Biochemist: What is the target, and where is the site?

Structural biologist: It is a PilZ domain from Salinarimonadaceae, and the site spans beta strands and nearby loops. Every structure and binding effect here is computed rather than measured.

Biochemist: The target sequence is: MLMTPPGTNHRRSERMRSFMAARILYNKGMMKVDCTIRNTSDGGAKLEVSGSVTLPEHFELHIPQRNVTRKVRLAWRQGDFCGVSFLDAAPSGAEAPPDMSDETEEQLRARIRELEGMVTKLNARIQELTSG

The starting binder, a nanobody, is: QVQLQESGGGLVQAGGSLRLSCAASGNTFSIIIMGWYRQAPGKEREFVAAISRLGNADYADSVKGRFTISRDNAKNTVYLQMNSLKPEDTAVYYCASDDLNYWGQGTQVTVSS

Folding the sequences together gives this model.
Amino acid sequence: MLMTPPGTNHRRSERMRSFMAARILYNKGMMKVDCTIRNTSDGGAKLEVSGSVTLPEHFELHIPQRNVTRKVRLAWRQGDFCGVSFLDAAPSGAEAPPDMSDETEEQLRARIRELEGMVTKLNARIQELTSG
Amino acid sequence: QVQLQESGGGLVQAGGSLRLSCAASGNTFSIIIMGWYRQAPGKEREFVAAISRLGNADYADSVKGRFTISRDNAKNTVYLQMNSLKPEDTAVYYCASDDLNYWGQGTQVTVSS
Repeated sequence: MLMTPPGTNHRRSERMRSFMAARILYNKGMMKVDCTIRNTSDGGAKLEVSGSVTLPEHFELHIPQRNVTRKVRLAWRQGDFCGVSFLDAAPSGAEAPPDMSDETEEQLRARIRELEGMVTKLNARIQELTSG
Repeated sequence: QVQLQESGGGLVQAGGSLRLSCAASGNTFSIIIMGWYRQAPGKEREFVAAISRLGNADYADSVKGRFTISRDNAKNTVYLQMNSLKPEDTAVYYCASDDLNYWGQGTQVTVSS
């Protein structure tokens, strides 16, 4: 149901700012970091997150107010701010990292092989992105 | 589960100053963003200012340079220092937190000409 009348203009009145709480998720959601969305653009967003937090190149951004989770790539970082690019303007494309549980030596060996495979995939993807 | 309580509103002459406070209680550890919105009679509620847990603030263009938001994380309290008040600042001011899911009951600010 639309509550806004037809032909509604912004009327130059101050619009509500997008100053939203959000949560950075990676490692299958096992790592959670609070952040703030400061603004958005067509392909990305500017986030505020403590500069002391190490972020991976790819992660999910959960926005509780909208109950939505977006897949993003870290594009730049400067102090307590970072820029991210949305990867899922339609379907998702990024794979989550495997479970990091460290229970046995056999699981450790399997983990190493998985990580080596991921490095190979990431190198191939980097070549694709740099050739485009 | 989070309760917000505003205080500090009142009647003030144009050009004057007021300082609003908003104290949060309940499960406040999860509060990331606190801010202020206002609603004048017959108008839609509008953004005034917000401040993150890290202390970075943002303001509506109409209040930049006149209003200052600050935050005391130890007290779970946010403040809005309003200087050079104008009659068009007359409104009920609401404290809000995280994704606008928690709101205070509002405090009236009236600026006489």

Numbering is sequential along each chain, with no antibody scheme. For the first step, is binding gained or reduced with p.Leu54Gln and p.Asp58Gln, in the binder's CDR2 loop?

Structural biologist: Reduced, by prediction. Neither this variant nor the start can be placed reliably on the target, so contacts offer no explanation. The start remains the current lead.

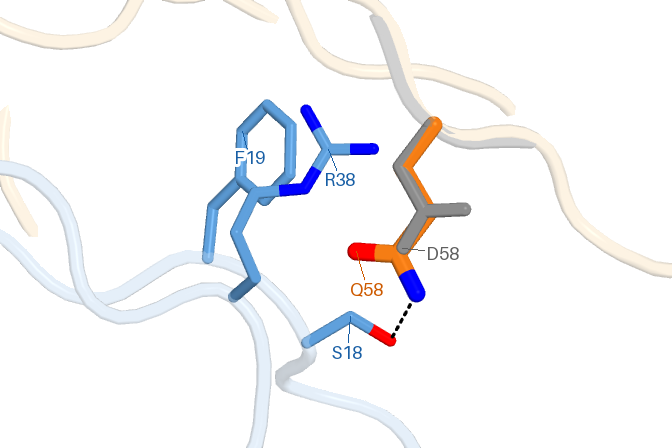
Binder mutation p.Asp58Gln, with the old side chain gray, the new one orange, and target Ser18, Phe19 and Arg38 blue. These views use one predicted model apiece and draw its polar contacts as dashes; the text goes by what most predictions agree on, which may be fewer bonds.

Biochemist: With p.Ala50Leu, p.Ser52Val and p.Asp58Asn in CDR2, plus p.Leu100Gly in CDR3, does it still hold on as well?

Structural biologist: No, it is predicted to hold less well. Its placement stays uncertain, and none of the four mutations can be singled out.

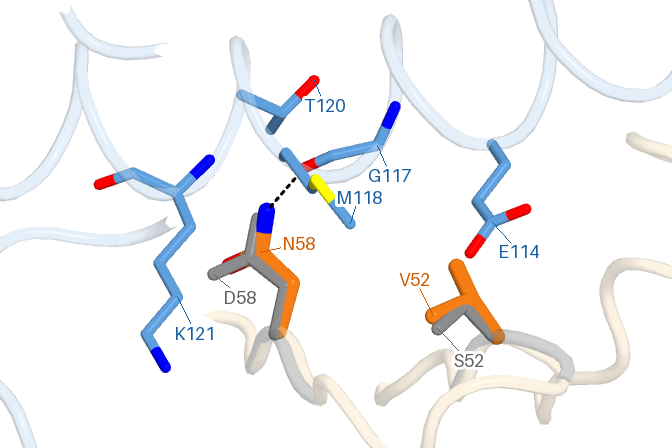
Mutations p.Asp58Asn and p.Ser52Val, with target Glu114, Met118 and Lys121.

Biochemist: How does p.Asp58Tyr alone stack up against the current lead?

Structural biologist: Behind it in predicted binding. An aromatic ring replaces a small acid, but without a trustworthy pose I can't say why that hurts.

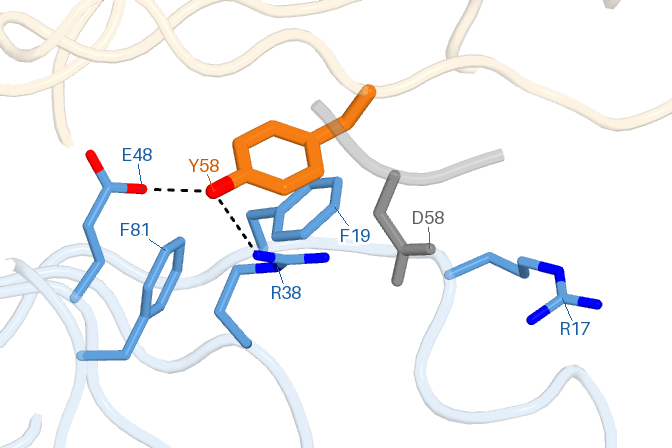
Mutation p.Asp58Tyr, with target Arg17, Phe19 and Arg38.

Biochemist: Would I regret ordering p.Ile51Val, p.Asn56Val and p.Asp58Gly in CDR2, with p.Asp98Glu in CDR3?

Structural biologist: Probably; computed binding gets worse. There is still no dependable interface to interpret, and the start stays.

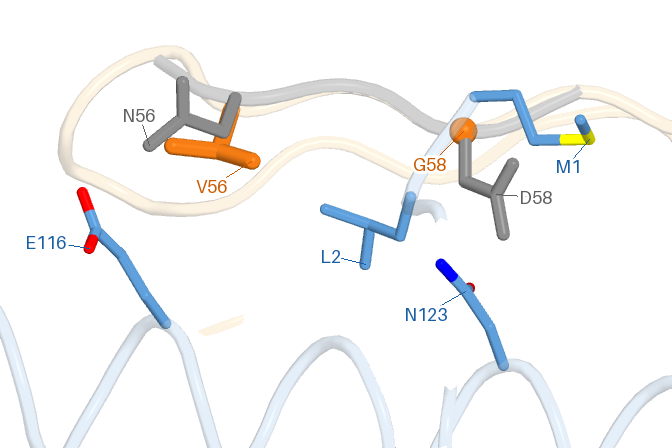
Mutations p.Asn56Val and p.Asp58Gly, with target Met1, Leu2, Glu116 and Asn123.

Biochemist: Does the p.Asn56Ser variant retain less affinity than the current lead?

Structural biologist: No, it is predicted to have more, and becomes the current lead. A well-defined pose appears, with binder Ser56 hydrogen-bonding to target Arg38 and Glu48. A hydroxyl can both donate and accept, and this short one plausibly fits where the longer amide does not.

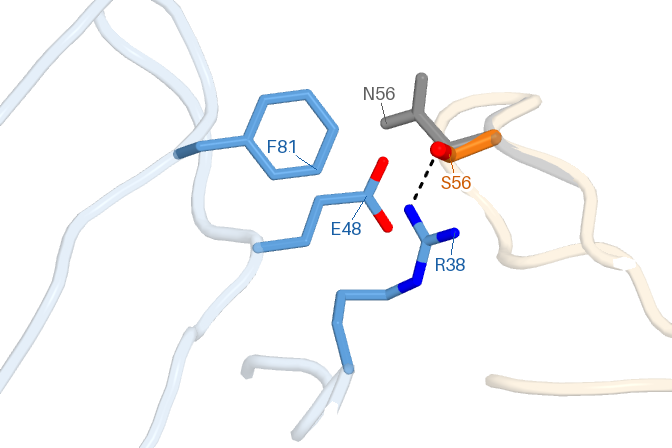
Mutation p.Asn56Ser, with target Arg38, Glu48 and Phe81.

Biochemist: Is binding gained or reduced with p.Ser52Asn and p.Ser56Leu?

Structural biologist: Greatly reduced, the prediction says. Both binder serines hydrogen-bond to target Glu48, Ser56 also to Arg38, and the variant has no reliable pose. Leucine's side chain cannot make those bonds, though either mutation could contribute.

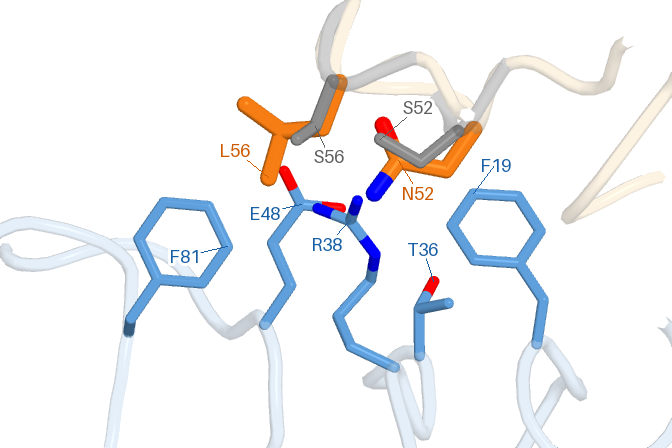
Mutations p.Ser56Leu and p.Ser52Asn, with target Thr36, Arg38 and Glu48.

Biochemist: With p.Ala57Thr in CDR2 and p.Asp99Asn in CDR3, does it hold on as well as before?

Structural biologist: Yes, and even better in the model, so both carry forward. The binder shifts, and its residue 99 goes from grazing target Gln65 to resting against Pro64 and Gln65. Binder residue 57 still only brushes target Arg38, and now Phe19. A neutral amide may suit that loop better than an acid, but its effect isn't isolated.

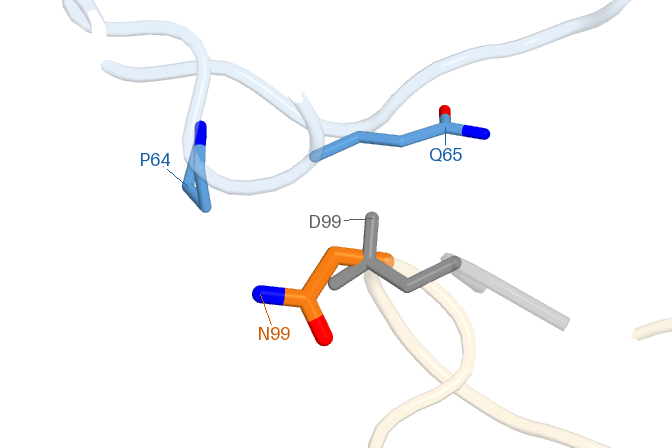
Mutation p.Asp99Asn, with target Pro64 and Gln65.

Biochemist: How does p.Ile32Arg in CDR1, with p.Ser56Val, compare with the current lead?

Structural biologist: Far behind in predicted binding, and the pose becomes uncertain. Binder Ile32 lies against target Ala21 and Asp34, while binder Ser56 bonds to target Glu48. Adding a long charged chain at one site or losing the hydroxyl at the other could be responsible.

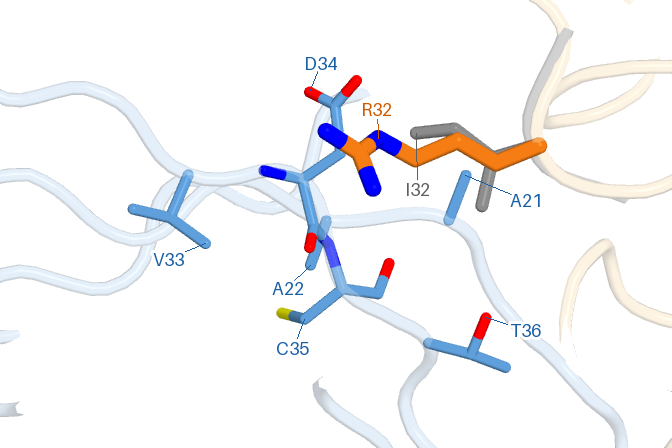
Mutation p.Ile32Arg, with target Ala21, Asp34 and Cys35.

Biochemist: Is p.Ser56Arg something I'd regret ordering?

Structural biologist: Probably; predicted binding gets much worse. Serine's hydrogen bond to target Glu48 gives way to an unresolved placement. Arginine could in principle pair with that glutamate, but is presumably too bulky here, and target Arg38 may repel it.

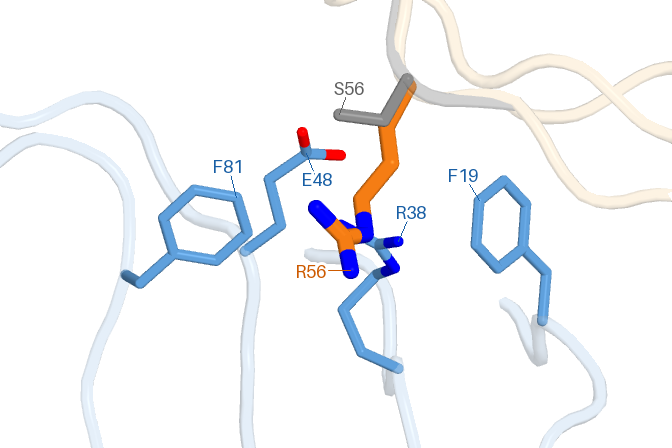
Mutation p.Ser56Arg, with target Phe19, Arg38 and Glu48.

Biochemist: Does p.Leu100Gly on its own leave less affinity?

Structural biologist: No, more is predicted, and it is kept. Neither residue contacts the target consistently, so the effect looks indirect: glycine may let CDR3 settle differently. As the pose moves, binder Phe29 gains contact with target Ala21, Ala22 and Arg23, while binder Asn99 loses its packing against target Gln65.

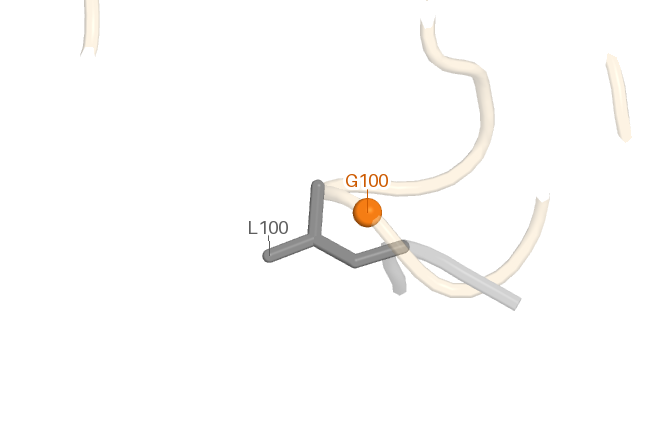
Mutation p.Leu100Gly, with no target residue near enough to draw.

Biochemist: Is binding gained or reduced with p.Phe29Ser in CDR1, p.Arg53Lys in CDR2, and p.Asp98Asn and p.Asn101Glu in CDR3?

Structural biologist: Gained, by prediction, and all four join the current lead. Binder residue 29 gives up broad packing and merely skims target Asp34. Two faint contacts firm up: binder Lys53 forms a salt bridge with target Asp34, and binder Asn98 meets target Ala21. Binder residue 101 has no lasting contact either way.

In the shifted pose, binder Ser30 makes a backbone hydrogen bond to target Arg23, binder Ile32 leans on that arginine, and binder Asn99 bonds to the target's Ala21 backbone. No single mutation can take the credit.

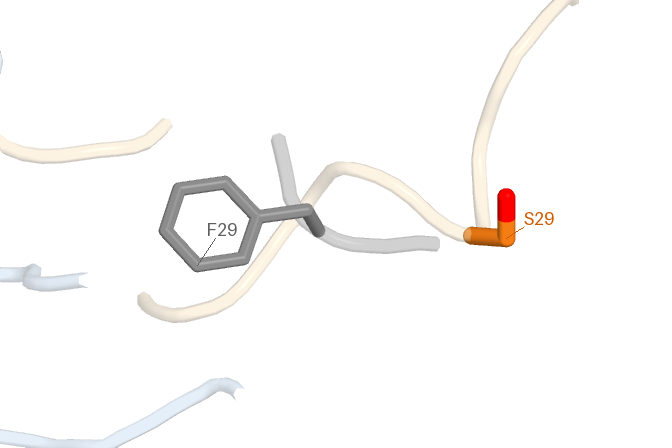
Mutation p.Phe29Ser, with no target residue within drawing distance.

Biochemist: With p.Ser29Arg and p.Ala50Arg, does it still hold on as well?

Structural biologist: Yes, about as well in the model, so the current lead stays. Despite a shift, binder residue 29 still grazes target Asp34 and binder residue 50 still sits against target Phe19. Neither arginine finds a new partner.

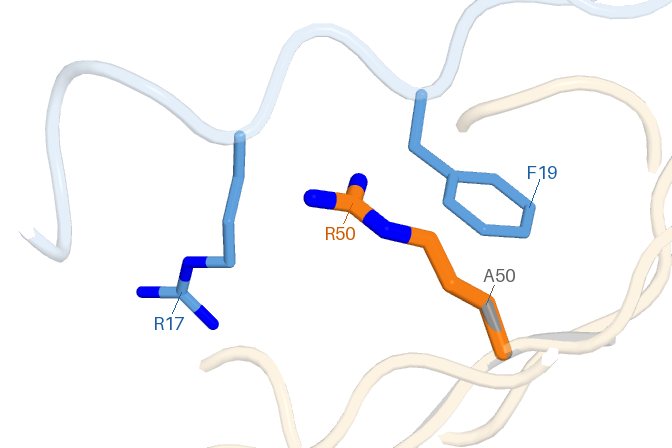
Mutation p.Ala50Arg, with target Arg17 and Phe19.

Biochemist: How do p.Ser30Gly and p.Ile32His, together in CDR1, stack up?

Structural biologist: Far behind on computed binding. Binder residue 30 loses its backbone bond to target Arg23. Binder residue 32 leaves target Ala21 and Arg23, keeping Asp34 and adding Cys35, and binder Lys53 loses its salt bridge. Glycine's flexibility, histidine's polar ring, or both may unseat the loop.

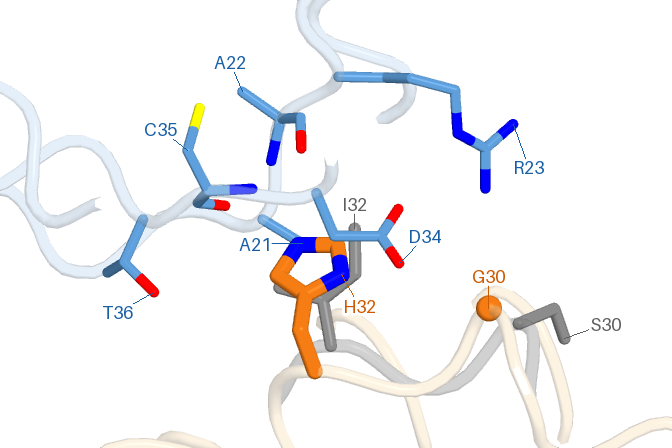
Mutations p.Ile32His and p.Ser30Gly, with target Ala21, Arg23, Asp34 and Cys35.

Biochemist: Would I regret ordering p.Ser30Glu?

Structural biologist: Not really; predicted binding is essentially unchanged, though serine stays. The bond to target Arg23 survives a shift in pose, probably because it uses the binder's backbone.

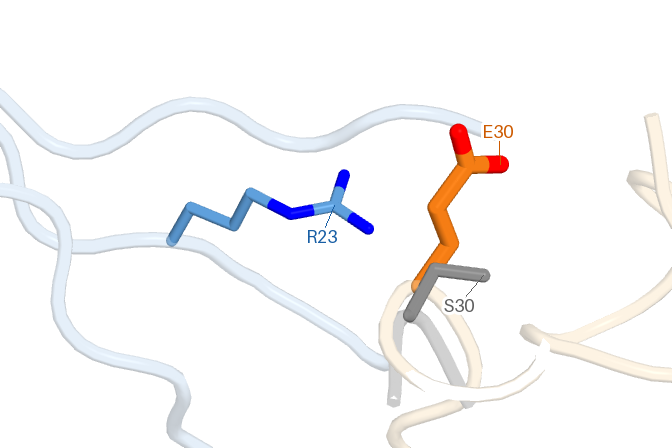
Mutation p.Ser30Glu, with target Arg23.

Biochemist: Does a variant with p.Ser30Phe and p.Ser56Lys retain less affinity?

Structural biologist: Yes, less is predicted. Binder Phe30 keeps the backbone bond, but binder Lys56 lies against target Phe19 and Glu48 without serine's hydrogen bonds to Arg38 and Glu48. Binder Ser52 also loses its Glu48 bond, and binder Leu54 leaves target Val49 and Asp80, although binder Ile32 gains target Ala22. The long lysine may displace CDR2.

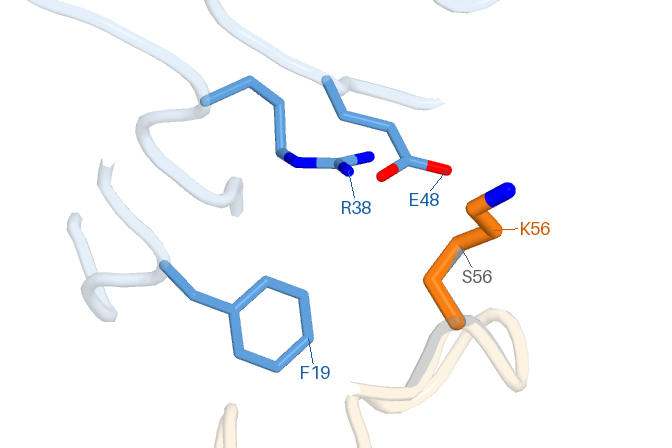
Mutation p.Ser56Lys, with target Phe19, Arg38 and Glu48.

Biochemist: Is binding gained or reduced with p.Ile33Val in CDR1 and p.Asn99Asp?

Structural biologist: Sharply reduced in the prediction. The shorter binder Val33 keeps target Phe19 and Ala21 but no longer reaches Met20 or Thr36. Binder Asp99 keeps the bond to the target backbone at Ala21 but loses the one at Phe19, perhaps because it lacks the amide's donor. Both losses may matter.

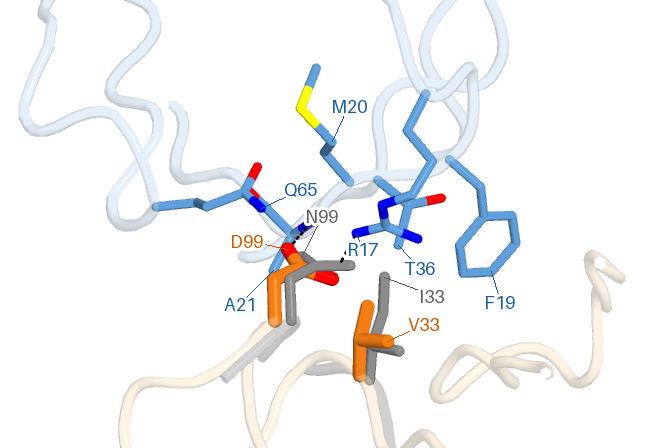
Mutations p.Asn99Asp and p.Ile33Val, with target Phe19, Met20, Ala21 and Thr36.

Biochemist: Does the p.Asp58Trp variant hold on as well as before?

Structural biologist: No, it is expected to hold far less well. Binder residue 58 stays against target Phe19 but trades a salt bridge with Arg17 for contact with Arg38. Target Phe19 also gains binder Phe47 and loses binder Ser56. The lost charge and added bulk probably outweigh the new packing.

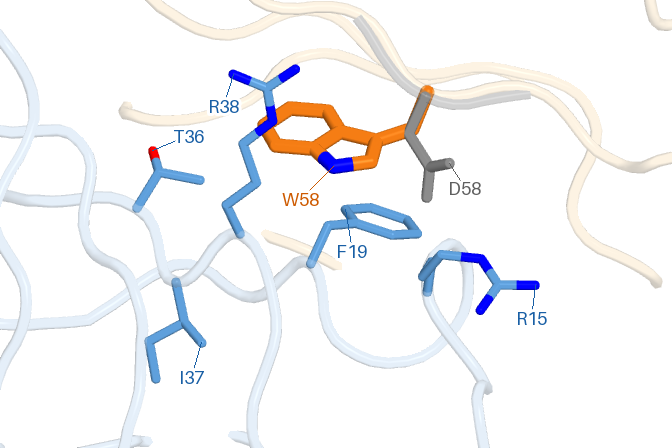
Mutation p.Asp58Trp, with target Arg15, Phe19 and Arg38.

Biochemist: How does p.Ser52Asn with p.Leu54Ile stack up against the current lead?

Structural biologist: Ahead in predicted binding, so both are kept. Binder Asn52 preserves serine's contact with target Phe19 and bond to Glu48, and adds a hydrogen bond to Thr36. Binder residue 54 keeps target Glu48 but lets go of Val49, Ser50 and Asp80, while binder Ile32 picks up target Ala22 as the pose shifts. The amide's extra reach may help, though this step doesn't separate the mutations.

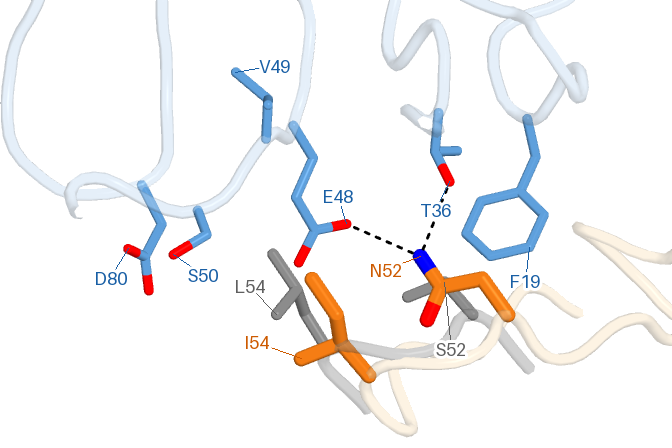
Mutations p.Ser52Asn and p.Leu54Ile, with target Phe19, Thr36 and Glu48.

Biochemist: Which design is best overall?

Structural biologist: That one, with a confidently modelled interface and far better predicted binding than the start. Its sequence is: QVQLQESGGGLVQAGGSLRLSCAASGNTSSIIIMGWYRQAPGKEREFVAAINKIGSTDYADSVKGRFTISRDNAKNTVYLQMNSLKPEDTAVYYCASNNGEYWGQGTQVTVSS

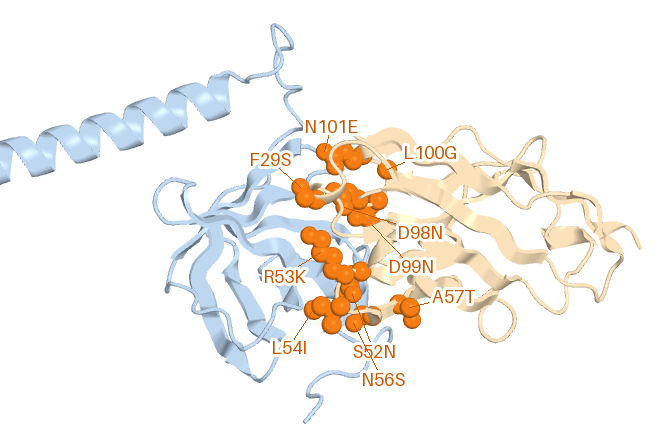
The final complex, with the target pale blue, the binder pale orange, and side chains that differ from the start as orange spheres.

Biochemist: So what does this target want from a binder?

Structural biologist: The predictions favor nonpolar cover over target Phe19 through Ala22, supplied by binder Ile32, Ile33 and Ala50. Around it they favor compact polar groups: binder Ser56 bonding to target Glu48, binder Asn52 to target Thr36 and Glu48, and binder Asn99 to the target backbone, with binder Asn98 against target Ala21.

They also favor binder Lys53 opposite target Asp34, glycine at binder position 100, and aspartate at 58, although its salt bridge is absent from the final model. Binder position 30 works through its backbone and tolerates glutamate.

They disfavor large or hydrophobic residues at binder position 56 and aromatics at 58. Replacing binder Ile32 or Ile33, putting glycine at 30, or returning Asn99 to an acid also looks risky, though that evidence comes only from paired mutations.